The target, an anti-sigma factor antagonist from Catellatospora: MSDSLAQVIVAEDRGRPVLRINGEVDMSNVDEVDEQLRSAAADTPSVLLDLTELGFLDSQGLRMIQRLADDNREKGKAMVVIAPESSVVGSLLALTGMDKTVDVRQALPD

The starting nanobody: QVQLQESGGGLVQAGGSLTLSCAVSGLTSSNYLMGWFRQAPGKEREFVAAIRWSDGKTYYTDSVKGRFTISRDNAKNTVFLQMNSLKPEDTAVYYCAAIELDYDDDEPIPDFRYYWGQGTQVTVSS

The two are predicted to dock like this:
């Protein structure tokens, strides 16, 4: 049931792996999404997390992203979140102030 | 129980103006944001504008800056969206939204709840 709300997809952008989440993340599936993200990122040199197609994210989902960012920071591993401000999720990140502690951008970096 | 009541939608010619309003009741905190999202047919819902109730700070998506103005009436717990210089691309169902923030002293990210209005249709003819 929880898996049907979100998919973690490993995509590629100009030779770089991009972790994309589609669907919805809430407390019913957040732990599984977290595990999938960490597993997919285990061997990457950095984390590009694309939330452009994510339709919903609750406070548990925000905490998951913050913890992932904190953990990567401790390892010296760069993490960038892509979330346009025009999207529901991107507007939420800006309105809650998460972009002050996590590198959030409007589009995939060059 | 939180209630959001929208009004002001309608049909307007390109270049025209509309004012949307949304009254909120039932919030238990003064720490909230009120705003507007919109959804055009076949597209995902997108952020338009928001106002933080505590200090009146406003936020706008790039495509509406300079054309739309969000404002509030604290006494009536009502938010307004003045939409000027309307374009056919602004055609959508506009949803009032409230985001109630509950900061725990030791939490870096607040608990929050979304509340959505029923939506009001804005149609801009060319």
């Amino acid at each position: 049931m929880s898996d049907s709300l979100a998919q973690v997809i490993v995509a590629e952008d100009r030779g770089r792996p991009v972790l994309r989440i589609n669907g919805e993340v809430d407390m019913s599936n957040v732990d599984e999404v977290d595990e999938q993200l960490r597993s997919a990122a285990a061997d990457t040199p950095s984390v590009l997390l694309d939330l452009t197609e994510l339709g919903f994210l609750d406070s548990q989902g925000l905490r998951m992203i913050q913890r992932l960012a904190d953990d990567n920071r401790e390892k010296g591993k760069a993490m960038v979140v892509i979330a346009p401000e025009s999207s529901v999720v991107g507007s939420l990140l800006a309105l809650t102030g998460m972009d002050k502690t996590v590198d959030v951008r409007q589009a995939l970096p060059d | 129980q939180v209630q959001l009541q929208e009004s002001g939608g309608g049909l307007v010619q390109a270049g025209g103006s509309l004012t949307l309003s949304c009254a909120v009741s039932g919030l238990t905190s003064s720490n909230y944001l009120m705003g507007w999202f919109r959804q055009a047919p076949g597209k995902e819902r997108e952020f338009v504008a928001a106002i933080r109730w505590s200090d009146g700070k406003t936020y706008y998506t790039d495509s509406v800056k300079g054309r739309f103005t969000i404002s509030r009436d604290n006494a009536k717990n009502t938010v307004f969206l003045q939409m000027n210089s309307l374009k056919p691309e602004d055609t959508a169902v506009y949803y009032c939204a409230a985001i109630e923030l509950d900061y725990d002293d030791d939490e870096p990210i607040p608990d929050f709840r979304y509340y959505w209005g029923q939506g009001t249709q804005v149609t801009v003819s060319s």

The site combines two helical stretches of the target with their adjoining loops. One presents S59, L62, R63 and Q66, the other V88, S91, L92 and L95. The nanobody's CDR3 covers the first and reaches L92, while CDR1 and CDR2 meet L95 and the framework leans against S86, V88 and S91. Residues are numbered sequentially along each chain, not by an antibody scheme.

Every structure and binding outcome here is computed, not measured. Each step makes two swaps in the nanobody and is compared with the parent sequence, the best design up to that point.

We begin with I99A and Y114R in CDR3. I99 grazes the target's L95, while Y114 rests against its F56 and L92 and hydrogen-bonds to the L57 backbone. Predicted affinity goes down, and the variant cannot be placed reliably. Burying an arginine beside those nonpolar residues is probably costly, though the smaller alanine may contribute.

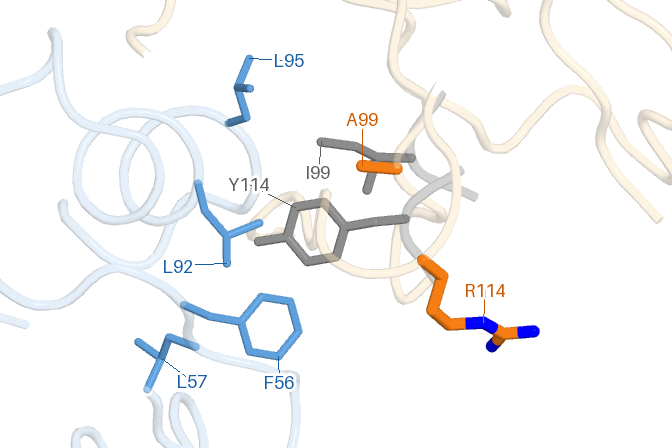
Y114R and I99A, laid onto the parent's pose near target F56, L57, L92 and L95, with old side chains gray, new ones orange and target residues blue. In every panel, a dashed line is a polar contact in that particular model; the text counts only contacts that most of the models share.

Next come L33E and F112R. L33, in CDR1, lies against the target's L95, and F112, in CDR3, sits among its D58, S59, L62 and L92. The pair impairs predicted binding and leaves no trustworthy pose. Both swaps put charge against leucines, which offer nothing in return for the water a charged group must shed.

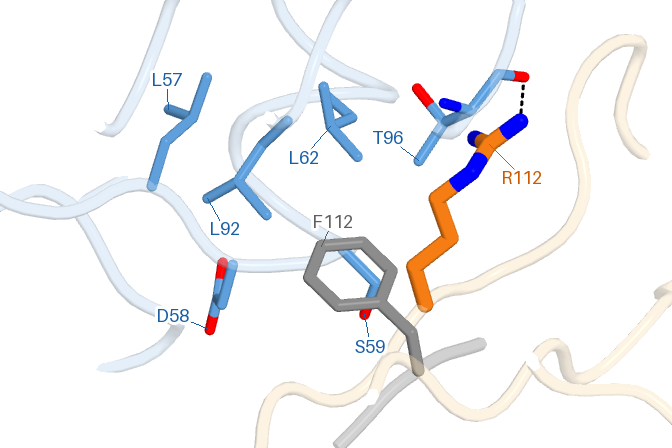
F112R beside target D58, S59, L62 and L92.

I109D and P110S alter neighbours in CDR3. I109 contacts the target's L62, R63 and Q66, with a backbone hydrogen bond to R63, and P110 brushes S59 and R63. The modelled interaction weakens and the pose becomes uncertain. An acid near R63 looks attractive, but aspartate covers L62 poorly, and losing proline may loosen the loop.

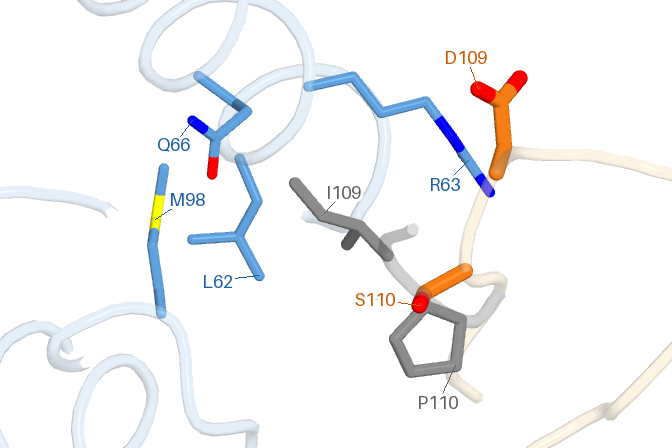
I109D and P110S, laid onto the parent's pose near target L62, R63, Q66 and M98.

The following step pairs A50S with Y114H. A50, in CDR2, touches the target's L95, and Y114 lies over its F56 and L92. The affinity prediction comes back lower, without a convincing complex. Both replacements roughly preserve shape, so added polarity at nonpolar contacts is a plausible cause.

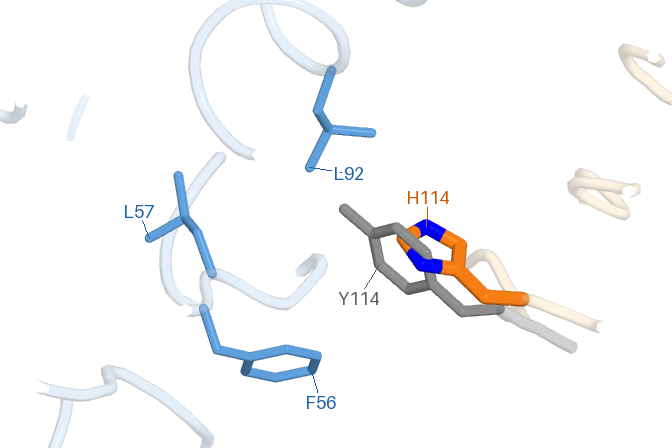
Y114H beside target F56, L57 and L92.

F112W and Y114N change the two aromatics that share the target's L92. With these swaps, recognition is expected to deteriorate, and no dependable pose emerges. Tryptophan may be too bulky for the space by L62, or asparagine too short and polar for L92.

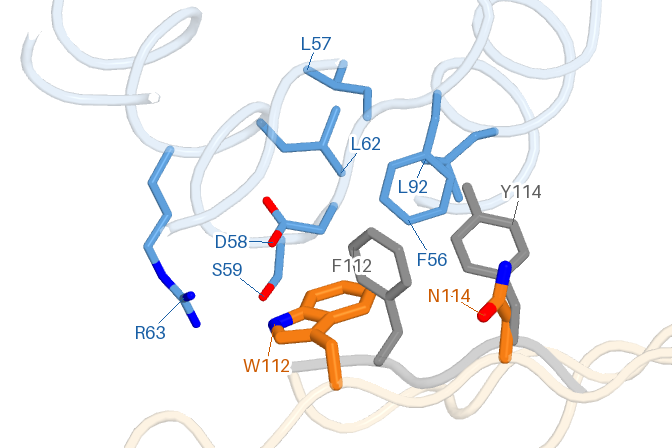
F112W and Y114N, laid onto the parent's pose near target F56, S59, L62 and L92.

Then we have I99V and E107G. I99 is at the edge of the target's L95, and E107 forms a salt bridge with its R63. Predicted affinity falls, and the docking is unresolved. Glycine gives up the charge pair and adds flexibility, while valine removes a methyl group that may support the loop.

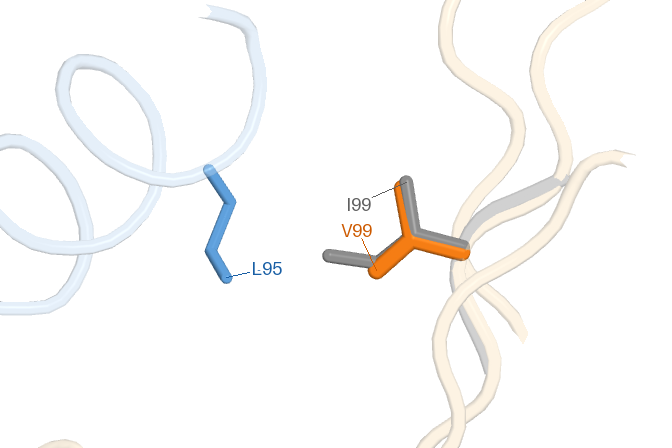
I99V, laid onto the parent's pose near target L95.

L33H and P110K replace a leucine that contacts the target's L95 and a proline that skims its S59 and R63. The combination hurts modelled binding, with no clear placement of the nanobody. Histidine is probably a poorer partner for L95, and lysine could bring positive charge uncomfortably close to R63.

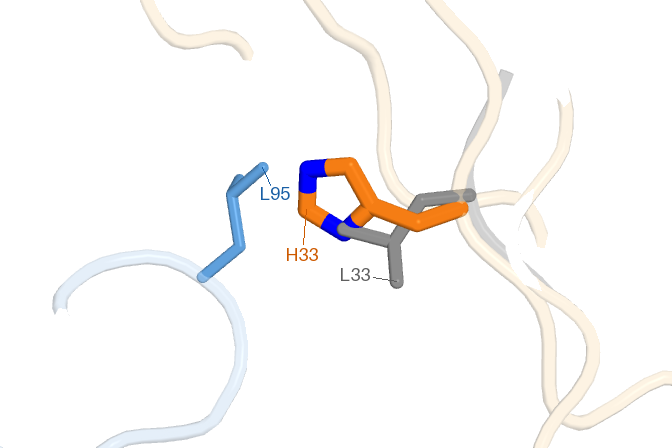
L33H, laid onto the parent's pose near target L95.

F112D and Y114S return to the rings covering the target's L62, L92 and F56. The predicted interaction is weakened, and no reliable complex is found. Such small polar side chains would leave that nonpolar surface poorly covered, and the aspartate could also be repelled by the target's D58.

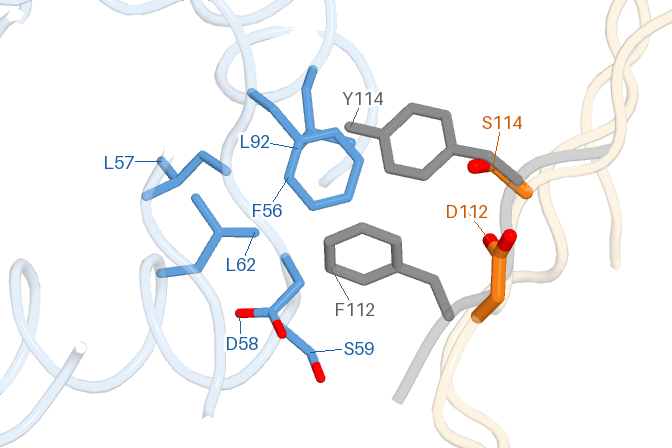
F112D and Y114S, laid onto the parent's pose near target F56, D58, L62 and L92.

Now take L101M and Y114M, both in CDR3. L101 has no consistent partner on the target, whereas Y114 contacts F56, L92 and the L57 backbone. The affinity prediction comes back much higher, and this becomes the parent sequence. M101 reaches the target's T96, as F112 now does too. M114 keeps L92 but gives up F56 and the hydrogen bond, so those are dispensable here. Flexible, nonpolar methionines may let the loop settle more closely, although neither swap can claim the gain alone. Unlike the earlier replacements at 114, methionine keeps the position hydrophobic.

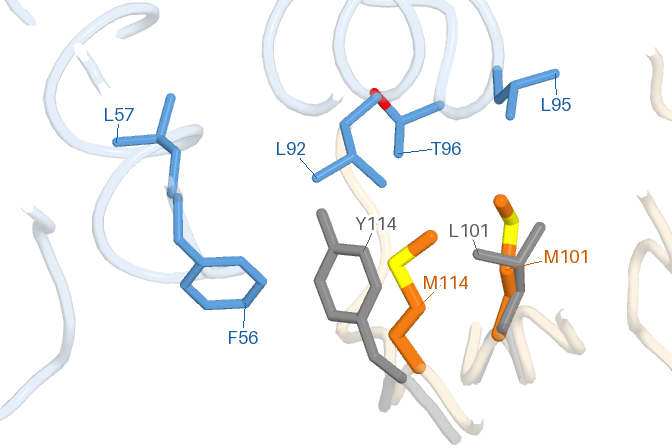
Y114M and L101M beside target F56, L57, L92, L95 and T96.

N31D and I109V follow. N31, in CDR1, makes no lasting target contact, and I109 in this parent touches the target's L62, R63 and M98. Recognition is expected to improve, and both swaps are carried forward. V109 retains L62, R63 and the backbone hydrogen bond, and touches Q66 instead of M98, while D31 stays clear of the target. The shorter branched side chain may fit more comfortably, but the contacts do not really explain the gain.

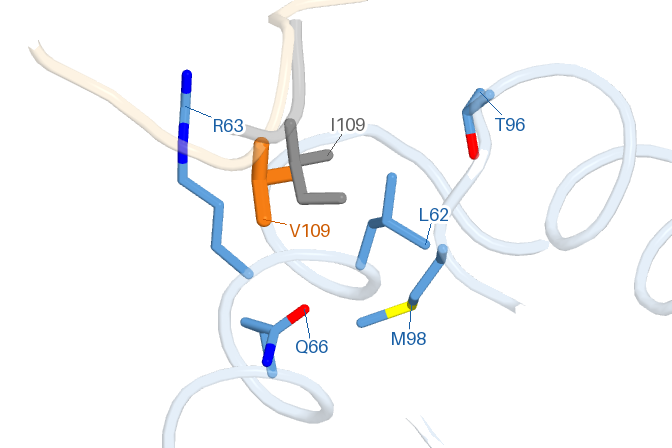
I109V beside target L62, R63, Q66 and M98.

The next swaps are R52M and I99V. In this parent, R52 in CDR2 hydrogen-bonds to the backbone of the target's L95, and I99 lightly touches L92 and L95. Predicted affinity drops sharply, and the pose is no longer credible. Methionine's side chain cannot donate that hydrogen bond. However, I99V has now appeared in two variants that dock poorly, so it may matter as well.

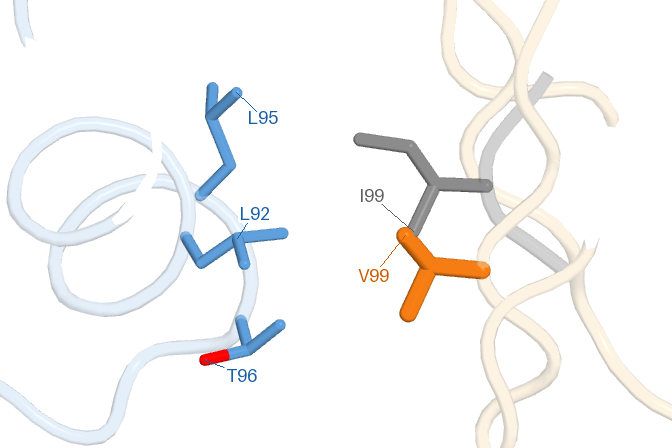
I99V beside target L92, L95 and T96.

R52Y and P110S change that same arginine and the proline near the target's S59, R63 and T96. Together they impair computed binding. Y52 still hydrogen-bonds to the L95 backbone, and the nanobody's P108 gains contact with Q66. S110 makes a backbone hydrogen bond to R63, but V109 loses its own, along with its packing against L62 and R63. This rearrangement suggests that proline holds V109 in place, though a cost from the tyrosine is not excluded.

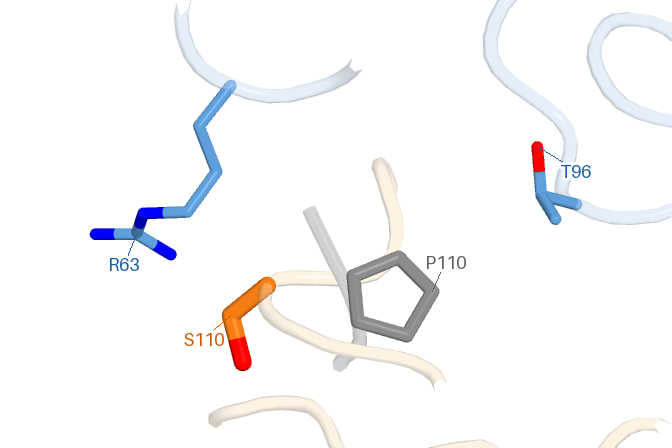
P110S beside target R63 and T96.

P110T and F112Y alter that proline and the ring seated among the target's D58, S59, L62, L92 and T96. The modelled interaction is weakened. Y112 keeps those contacts and adds a hydrogen bond to the L57 backbone, but T110 only brushes S59, and V109 again loses its hydrogen bond to R63. The recurring loss points toward the missing proline, so we cannot say that tyrosine itself is harmful.

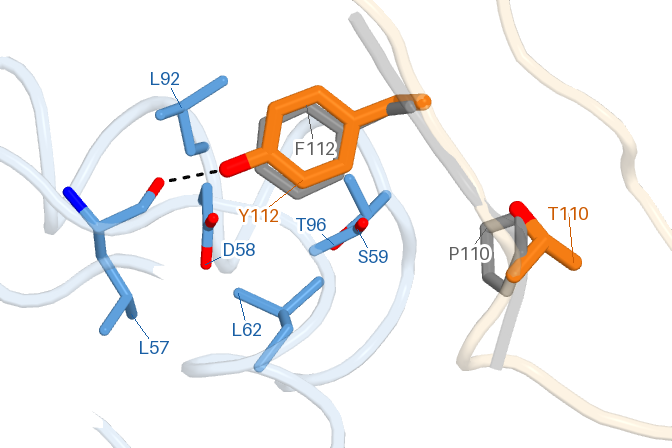
F112Y and P110T beside target L57, S59, L62, L92 and T96.

With M101Q and D111E, we change the methionine on the target's T96 and an aspartate salt-bridged to its R63. The affinity prediction comes back lower. E111 keeps the bridge and adds a hydrogen bond to S59, while Q101 only skims L95 and T96. Lost nonpolar packing is the likelier cause, although the longer acid may carry its own cost.

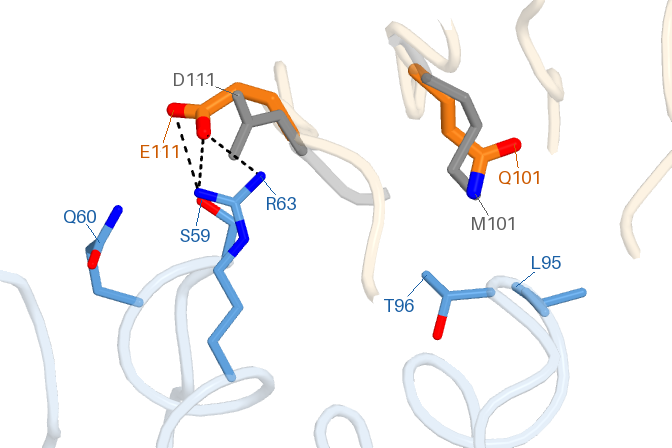
D111E and M101Q beside target S59, R63, L95 and T96.

D105P and E107D lie in CDR3, and in this parent neither old residue holds a persistent target contact, E107 having lost its original salt bridge. Recognition is predicted to improve, and the variant becomes the parent sequence. D107 bridges to the target's R63, and F112 gains a backbone hydrogen bond to S59. P105 stays off the target. The shorter acid may be better aligned, and proline may stiffen the loop in a useful shape.

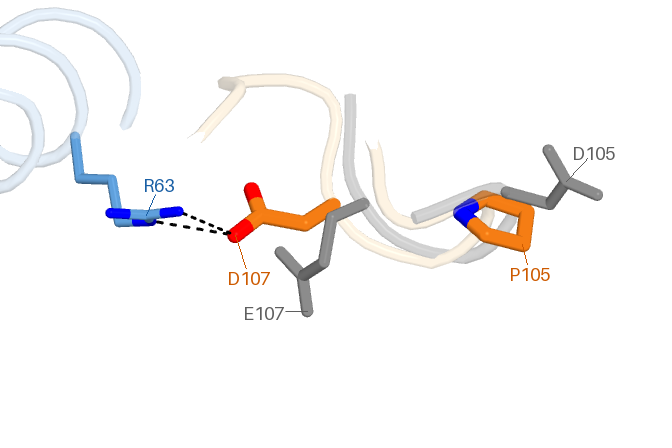
E107D and D105P near target R63.

R52D and I99Y replace the arginine bonded to the target's L95 backbone and the isoleucine bordering its L92 and L95. Predicted affinity falls steeply, with no believable pose. Aspartate is short and cannot stand in as a hydrogen-bond donor, while tyrosine may crowd the space under CDR3. Either could be responsible.

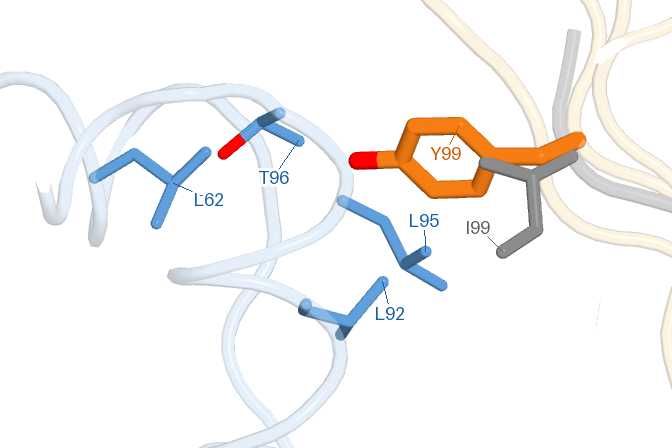
I99Y, laid onto the parent's pose near target L62, L92, L95 and T96.

The best design overall carries N31D, L101M, D105P, E107D, I109V and Y114M. It has a confidently modelled interface and is predicted to bind far better than the starting nanobody.

Its sequence: QVQLQESGGGLVQAGGSLTLSCAVSGLTSSDYLMGWFRQAPGKEREFVAAIRWSDGKTYYTDSVKGRFTISRDNAKNTVFLQMNSLKPEDTAVYYCAAIEMDYDPDDPVPDFRMYWGQGTQVTVSS

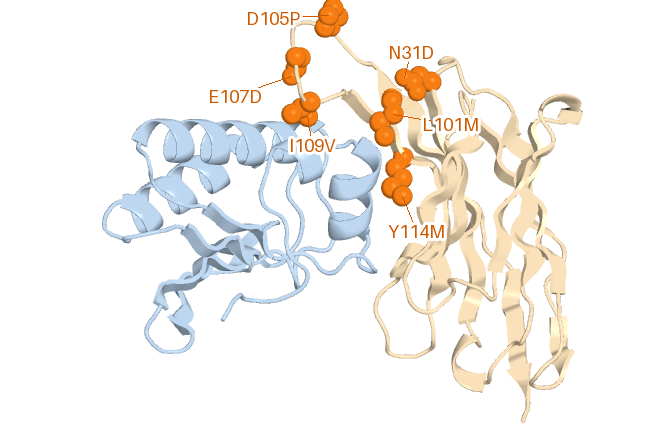
The final complex, with the target pale blue, the nanobody pale orange and side chains that differ from the start shown as orange spheres.

What the predictions favor for this target is nonpolar cover for its L62, L92, L95 and T96, with acids flanking its R63. On the nanobody, that means phenylalanine at 112, methionines at 101 and 114, valine at 109, and L33 and A50 against L95. Aspartates at 107 and 111 pair with R63, P110 appears to keep the loop in register, and P105 may help. Position 52 seems to want a long hydrogen-bond donor for the L95 backbone. I99 is best retained despite its light contact, since every variant that changes it docks poorly. Framework F37, R45 and F47 and CDR2's Y59 also contact the target but are untested, as is whether like charges matter where the nanobody's K57 and D62 approach the target's K100 and E85.

The predictions argue against charged or polar groups on the leucine patch, against removing P110, and against accepting an extra hydrogen bond at the expense of packing. Because the swaps come in pairs, these preferences are firmer as a pattern than at any single position.